Interviewer: What is the target, and where does the binder sit?

Designer: It is a bacterial SET domain protein-lysine N-methyltransferase. The modelled site takes in a helix, the loop after it, which runs from hydrophobic to acidic residues, and another loop nearer the C-terminus. All structures and binding effects here are computed, not measured.

Interviewer: The target sequence is: MDKNLRYPLITGKSRIAGKGAFAGQAIAAKKKLGNMGGEIISYKEAQKRVKKQPGNVLFMVEFDNEDIALDASVNSNALRYINHSCDPNTYMRRAYRKVEFYTLRSVRKGEELTCDYGETHHDGKLPCRCGAKNCRGFI

The starting binder, a nanobody, is: QLQLVESGGGLVQAGGSMRLSCAASRNIGIFVVGWHRQAPGKQRELVAKIGSLGTDYADSVKGRFTISRDNTKNTVYLQMNSLKVEDTAVYYCAARVGDGGMTYWGQGTQVTVSS

Backbone model:
């Protein structure tokens, strides 16, 4: 088990999109799943990397209160594969130089983990397959 | 958390011009920032975006709209010229870093183009 994870997580084929992350056991609501892997870099370095690696191939996460970013293109773990849902079962917290995920509600063993990233990764040009009743319909 | 506030919307006659502003609560230099619009009964659509690769525009607005960014003011602009009635929509500012980050949305500003 990855040292950054508090629970066993399984990666595999997702019905939502590509690869997904799944609970390896039942997990109660409001529990920390772990820290996303990657490299903490300065905002200046992040700007440089964004210029060199355009678009949706760059896996980078911003922080609200620090002039840093997490480049999760390297040293990834299962949290990287948490797919979008308009009715998610996890949330992401970015604080104290860490990107953390927490359950919003209890999840069963084998349930796919999802997060509301609040964005369309494809400029609204592709259908969203999250299956939520409140689904925005596109990504 | 990044906050985005749109301003500059309102009523304008067809053929007129309008400039929208999207003020961000922090430095947005690593973000791709875009303007989206949603007309009544339609899906939200990308209008224009600006990022490290430059700008991109929906075909329906090319040549009429210009997106720009002032990083010293943490503000992105949409200059809209030669406005048409079909440009009537709520315009939303959105910002994201890439596949790993959140997308932040403003609350929207109404643009109404009258004939």
């Amino acid at each position: 088990m990855d040292k950054n994870l508090r629970y066993p997580l399984i990666t595999g084929k997702s019905r939502i999109a590509g690869k997904g992350a799944f609970a390896g056991q039942a997990i109660a609501a409001k529990k920390k799943l772990g820290n996303m892997g990657g490299e903490i870099i300065s905002y200046k370095e992040a700007q440089k990397r964004v210029k060199k690696q355009p678009g949706n191939v760059l896996f980078m996460v911003e922080f609200d209160n620090e002039d840093i970013a997490l480049d999760a293109s390297v040293n990834s773990n299962a949290l990287r594969y948490i797919n979008h849902s308009c009715d998610p079962n996890t949330y992401m917290r970015r604080a104290y130089r860490k990107v953390e995920f927490y359950t919003l509600r209890s999840v069963r063993k084998g349930e796919e983990l999802t997060c509301d990233y609040g964005e369309t990764h494809h400029d609204g040009k592709l259908p969203c397959r999250c299956g939520a009743k409140n689904c925005r319909g596109f990504i | 958390q990044l906050q985005l506030v749109e301003s500059g919307g309102g009523l304008v006659q067809a053929g007129g011009s309008m400039r929208l502003s999207c003020a961000a609560s922090r430095n947005i230099g690593i973000f791709v920032v875009g303007w989206h619009r949603q007309a009544p009964g339609k899906q939200r659509e990308l209008v224009a975006k600006i990022g490290s690769l430059g700008t991109d525009y929906a075909d329906s607005v090319k040549g009429r709209f210009t997106i720009s960014r002032d990083n010293t003011k943490n503000t992105v602009y949409l200059q809209m010229n030669s406005l048409k009635v079909e440009d009537t929509a709520v315009y939303y500012c959105a910002a994201r870093v890439g596949d790993g980050g959140m997308t932040y949305w403003g609350q929207g500003t109404q643009v109404t183009v009258s004939s």

Numbering is sequential along each chain, not by an antibody scheme, and each design is compared with the baseline, the best so far. What does S52G+D99G do?

Designer: It is predicted to impair binding. The binder loses side chains in CDR2 and CDR3, but neither this design nor the start has a reliable placement, so contacts cannot explain the result.

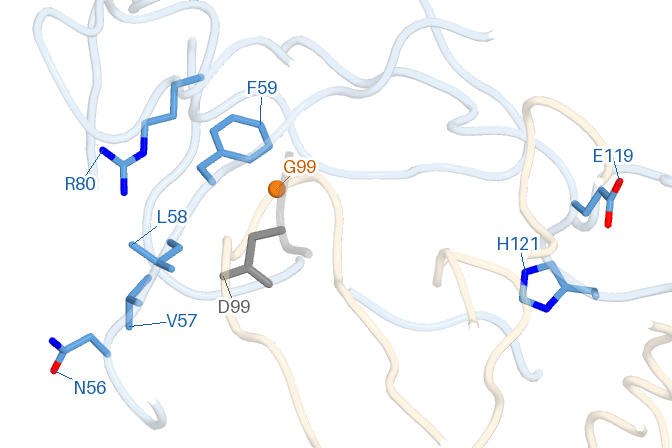
D99G with the old side chain gray, the new residue orange, and target residues including Leu58, Phe59 and Glu119 blue. Each close-up shows one of several predicted models, with close polar atoms joined by dashes; only those that persist from model to model count as bonds in the text.

Interviewer: And F31W, in CDR1?

Designer: Predicted binding is reduced. Tryptophan is a larger aromatic, but there is still no dependable pose in which to judge its fit.

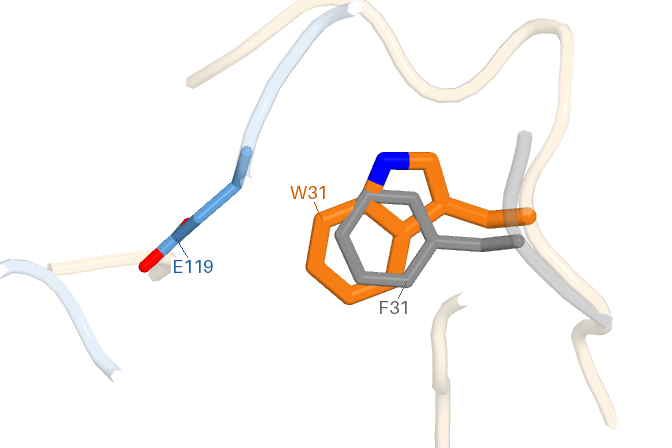
F31W with target Glu119, the old binder laid onto the new pose.

Interviewer: What about I30A+G101F?

Designer: A predicted loss. It trims a hydrophobic side chain in CDR1 and adds a ring in CDR3, and the binder's position remains uncertain.

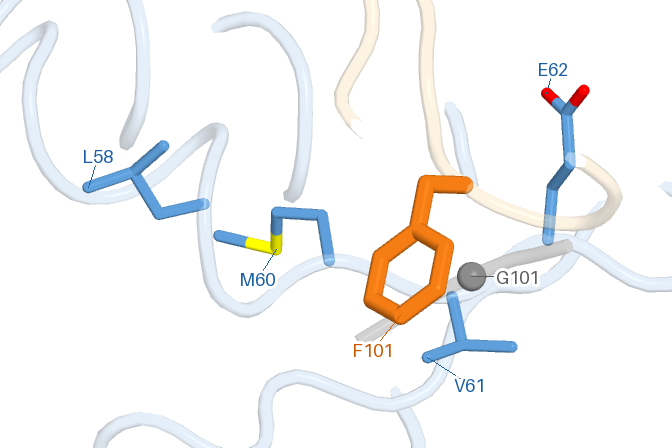
G101F with target Leu58, Met60, Val61 and Glu62.

Interviewer: How does N27V fare?

Designer: It is predicted to be harmful. Valine lacks the hydrogen-bonding amide of this CDR1 asparagine, though no specific partner can be assigned yet. The start remains the baseline.

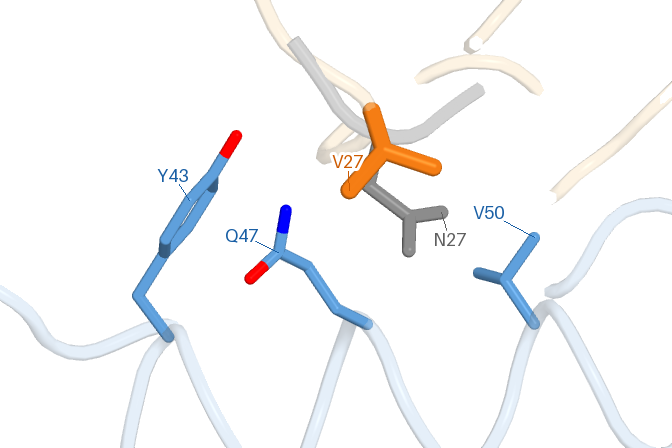
N27V with target Tyr43, Gln47 and Val50, the old binder laid onto the new pose.

Interviewer: What happens with G29E+S52G?

Designer: A large predicted gain, and both edits enter the baseline. The binder now has a defined pose. Its Glu29, in CDR1, lies against Gln47 of the target helix and hydrogen bonds to it, a natural pairing of carboxylate and amide. Its Gly52 just grazes target Val50 and Lys51, so removing the serine may let CDR2 approach the helix. The two contributions cannot be separated.

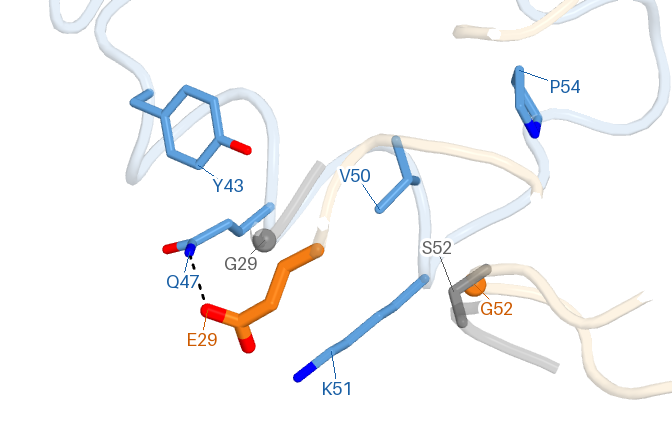
G29E+S52G with target Tyr43, Gln47, Val50 and Lys51.

Interviewer: And I28L+Y104F?

Designer: Predicted binding is sharply reduced, and the pose becomes uncertain. In the baseline, binder Ile28 only brushes target Tyr43, whereas Tyr104 in CDR3 rests on target Glu62 and hydrogen bonds to both Glu62 and Arg94. Phenylalanine has no hydroxyl to offer those charged residues, a plausible cause, though the leucine could also disturb CDR1.

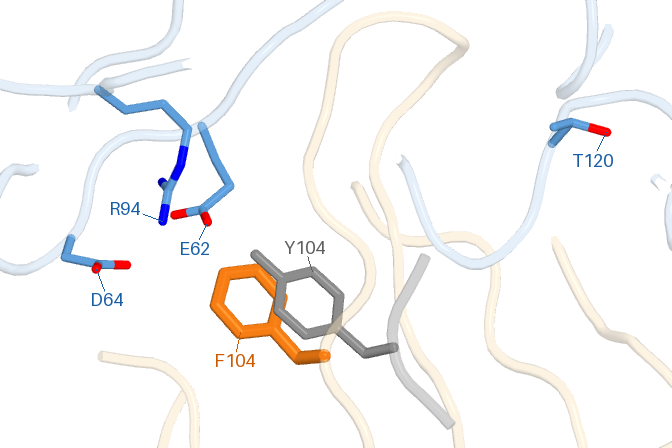
Y104F with target Glu62, Asp64, Arg94 and Thr120.

Interviewer: What does E29G+G101T do?

Designer: It is predicted to impair binding severely. Binder Gly29 loses the hydrogen bond to target Gln47 and only skims the helix. Binder Gly101 makes a main-chain hydrogen bond with target Met60, which threonine trades for contact with Val61. Binder Leu53 also leaves target Gln53. Either lost bond could matter.

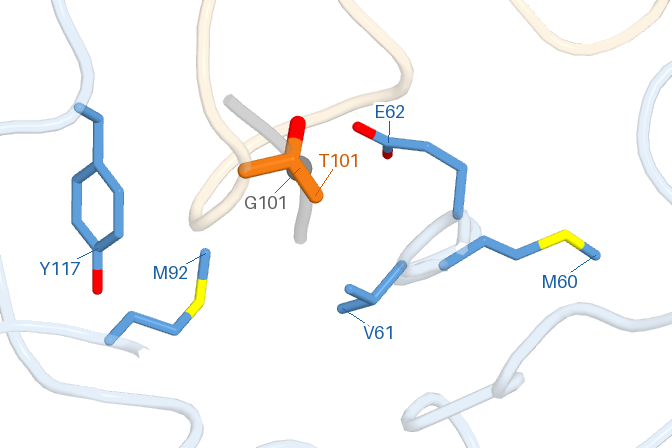
G101T with target Met60, Val61 and Glu62.

Interviewer: How about E29H+F31N?

Designer: A large predicted loss, with no trustworthy pose. The edits replace the binder glutamate that bonds to target Gln47 and the phenyl ring that lies on target Glu62. Histidine may not reproduce the bond's geometry, and asparagine offers less surface for packing.

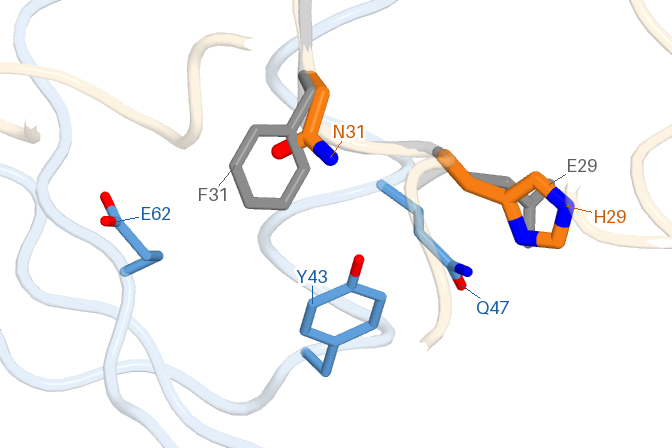
E29H+F31N laid onto the earlier design's pose, with target Tyr43, Gln47 and Glu62.

Interviewer: And G98P, in CDR3?

Designer: It is predicted to improve binding and is carried forward. Binder Gly98 hardly reaches target Leu58, but Pro98 nestles against Val50 and Leu58 and forms a backbone hydrogen bond with the main chain of Met60. Binder Gly100 also bonds to that main chain, while binder Val97 gains contact with target Val61, and binder Gln1 with target Asp64. Proline probably fills a hydrophobic spot while stiffening the loop in a useful shape. As the only edit, it can take the credit.

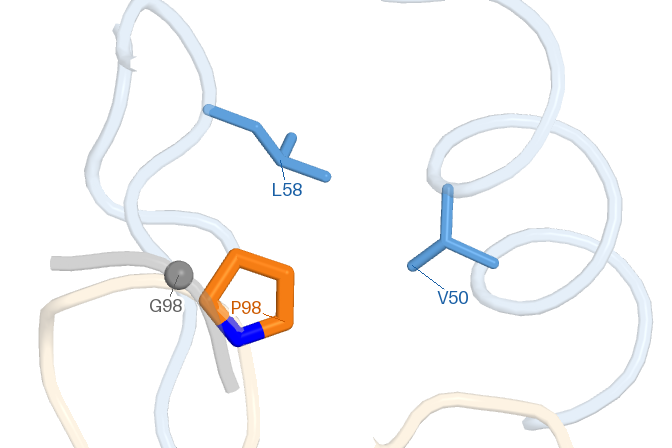
G98P with target Val50 and Leu58.

Interviewer: What comes of V32P+G52S?

Designer: The pair is predicted to be very harmful, and the binder no longer docks convincingly. Its Val32 has no consistent target contact, but proline could distort CDR1. Restoring Ser52 might also crowd target Val50 and Lys51. Contacts do not settle which matters.

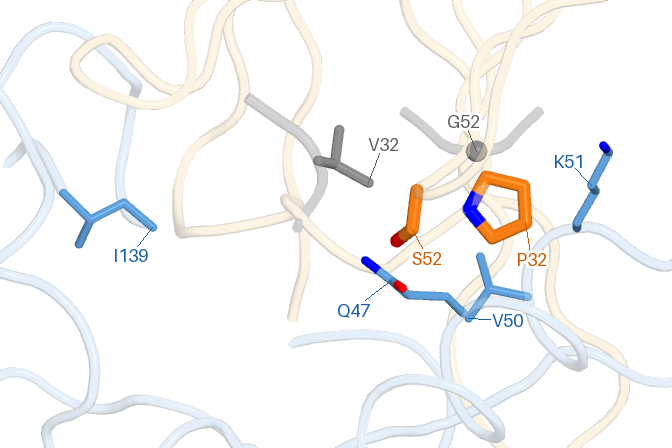
V32P+G52S with target Gln47, Val50, Lys51 and Ile139.

Interviewer: What about L53Y+D99G?

Designer: Predicted binding is improved, making this the baseline. In CDR2, Leu53 touches target Gln53 and Pro54. The broader Tyr53 keeps both, adds target Lys52, and makes a backbone-to-backbone hydrogen bond with target Val50. In CDR3, Asp99 leans on target Phe59, while Gly99 only brushes Leu58 through Met60. Binder Pro98 gains target Gly55, although binder Gln1 and Val97 lose target Asp64 and Glu62, respectively.

The wider coverage at the helix's end may explain the result, but neither edit is isolated. Notice that S52G and D99G, together a predicted loss on the start, are now both in the baseline, so context appears to matter.

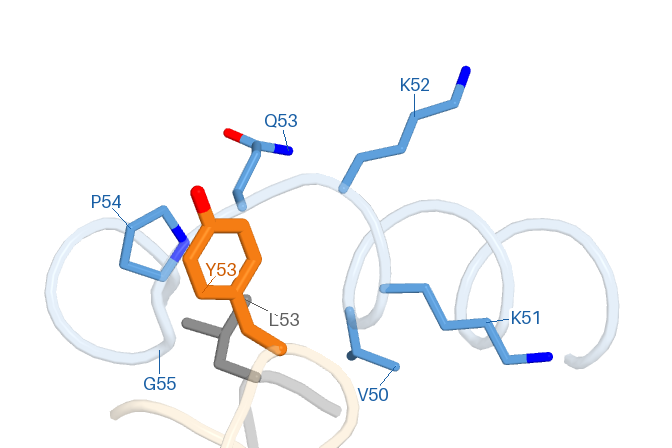
L53Y with target Val50 through Gly55.

Interviewer: How does Y53D+V97Q fare?

Designer: A large predicted loss, without a reliable pose. Aspartate replaces the binder ring covering target Lys52 through Pro54 with a short, charged group. Glutamine brings a polar amide to where binder Val97 meets target Met60 and Val61. Both plausibly cost nonpolar packing.

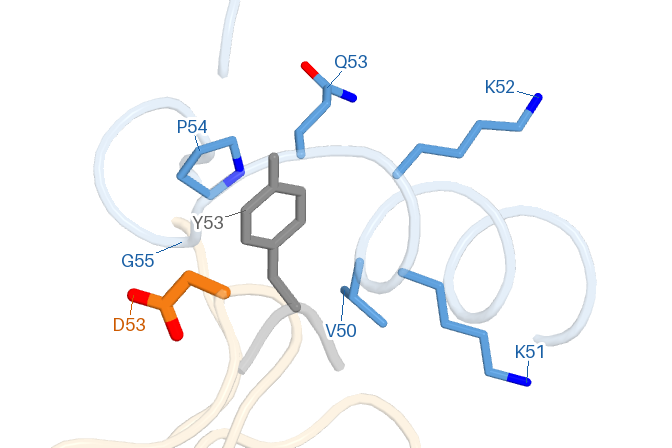
Y53D laid onto the earlier design's pose, with target Val50 through Gly55.

Interviewer: And I30W+R96K?

Designer: It is predicted to impair binding greatly, leaving the placement unresolved. Binder Ile30 fits against Tyr43, Ala46 and Gln47 on the target helix, where tryptophan may be too bulky. Binder Arg96, in CDR3, forms a salt bridge with target Glu119. Lysine keeps the charge but differs in reach and hydrogen-bond geometry.

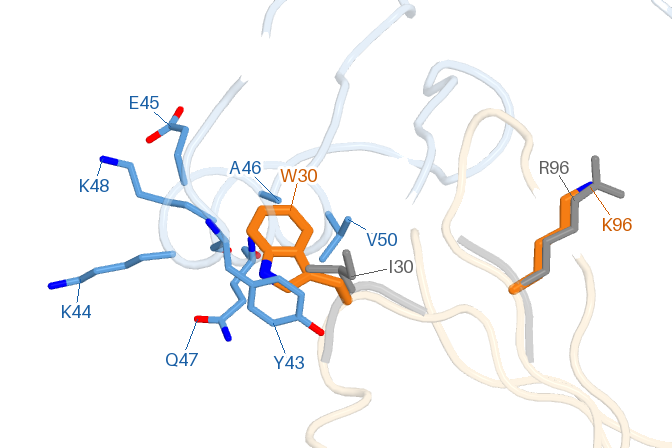
I30W+R96K laid onto the earlier design's pose, with target Tyr43, Ala46, Gln47 and Val50.

Interviewer: What does R96Y+G99N do?

Designer: Predicted binding is much reduced, despite new contacts. Binder Tyr96 touches target His121 and hydrogen bonds to Asp123. Binder Asn99, unlike the lightly touching glycine, bonds to the backbone of target Gly55 and Leu58, rests on Phe59, and bonds through its own backbone to His121. Binder Val97 and Thr103 gain contacts too.

However, the salt bridge to target Glu119 disappears. In CDR1, Arg26 loses target Asn65 and Glu66, and Asn27 loses its backbone bond to that Glu66. Those losses seem to outweigh the additions.

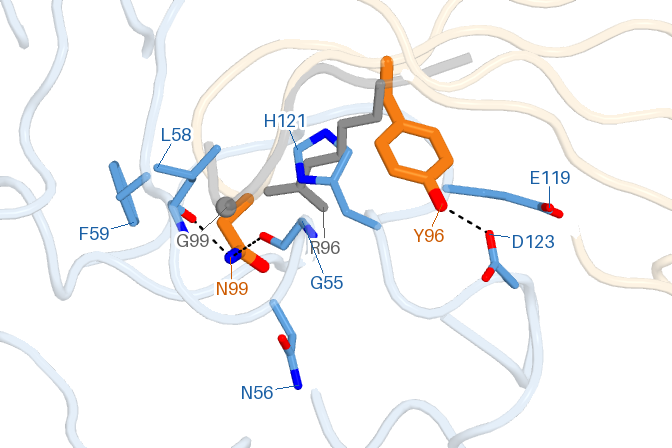
R96Y+G99N with target Gly55, Leu58, Phe59, Glu119, His121 and Asp123.

Interviewer: How about Y53D+V97L?

Designer: It is predicted to be strongly harmful. Binder Asp53 keeps target Pro54 and bonds to the backbone of Gly55, but gives up Val50, Lys52 and Gln53. Binder Leu97 keeps target Met60 and Val61 and adds Glu62, and framework Lys49 reaches target Asp123. Meanwhile binder Arg26 and Asn27 lose hydrogen bonds along target Asp64 through Glu66, suggesting that edits in the other loops can loosen CDR1.

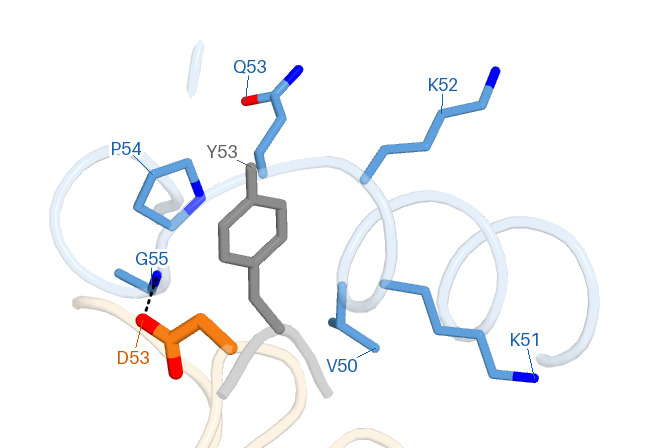
Y53D with target Val50 through Gly55.

Interviewer: And I30L+R96Y?

Designer: A large predicted loss, with no dependable pose. Leucine branches differently from binder Ile30 and may fit the target helix less well, while tyrosine cannot form the salt bridge to target Glu119. Each design replacing binder Arg96 fares far worse, which suggests it matters, but each also carries another edit.

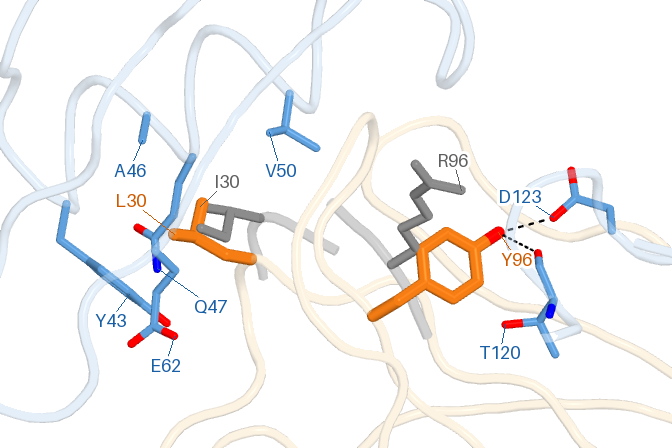
I30L+R96Y with target Tyr43, Ala46, Gln47, Thr120 and Asp123.

Interviewer: What happens with R26K+V97I?

Designer: Predicted binding is reduced, so the baseline stands. Binder Arg26 hydrogen bonds to the backbone of target Phe63, Asp64 and Asn65 and lies against Glu66. Lys26 keeps only the bonds to Phe63 and Asp64, and binder Asn27 loses its backbone bond to target Glu66. Binder Ile97 adds target Glu62 to valine's contacts. Arginine's broad guanidinium probably spans this loop better than lysine's amine, though the larger residue at 97 may share the blame.

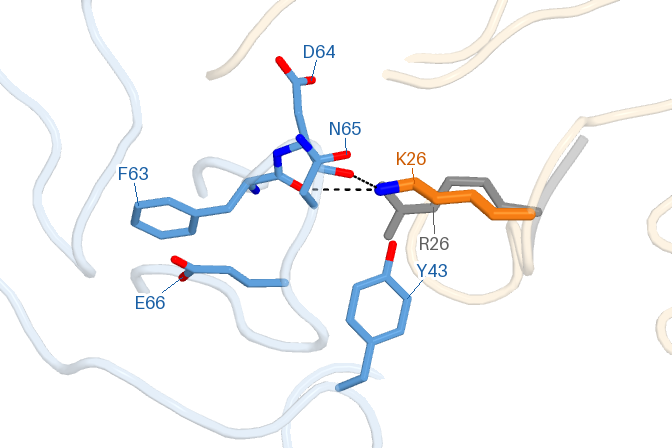
R26K with target Phe63, Asp64, Asn65 and Glu66.

Interviewer: Which design is best overall?

Designer: The one carrying G29E+S52G+L53Y+G98P+D99G, a large predicted gain over the start with a confidently modelled interface.

Its sequence is: QLQLVESGGGLVQAGGSMRLSCAASRNIEIFVVGWHRQAPGKQRELVAKIGGYGTDYADSVKGRFTISRDNTKNTVYLQMNSLKVEDTAVYYCAARVPGGGMTYWGQGTQVTVSS

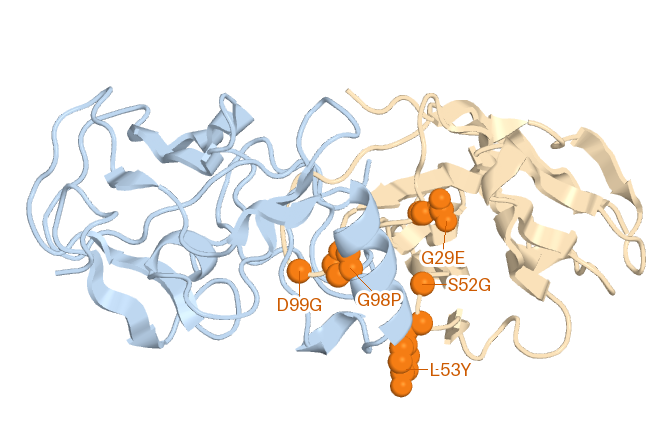
The whole final complex, with the target pale blue, the binder pale orange, and side chains that differ from the start as orange spheres.

Interviewer: What does this target want from a binder?

Designer: Along the target helix, the predictions favor hydrogen-bonding side chains at binder Asn27 and Glu29, facing target Tyr43 and Gln47, with a compact hydrophobe, Ile30, alongside. At the helix's end they favor a tiny residue followed by an aromatic one, binder Gly52 and Tyr53.

For the target's hydrophobic stretch from Leu58 to Val61, they favor binder Val97 and Pro98 followed by glycines, with backbone bonds to target Met60. Polar anchors surround this patch: binder Arg26 on the backbone of target Phe63 through Asn65, binder Arg96 on target Glu119, and binder Tyr104 on target Glu62 and Arg94. Binder Phe31 also covers that Glu62, while binder Met102, Thr103, Trp105 and Leu46 line the target loop from Tyr117 to Asp123.

The predictions disfavor replacing either binder arginine, removing the Tyr104 hydroxyl, reshaping Ile30, enlarging Val97 or Gly101, or putting aspartate at 53, although all those warnings rest on paired edits. They favor keeping the existing anchors over adding contacts at their expense.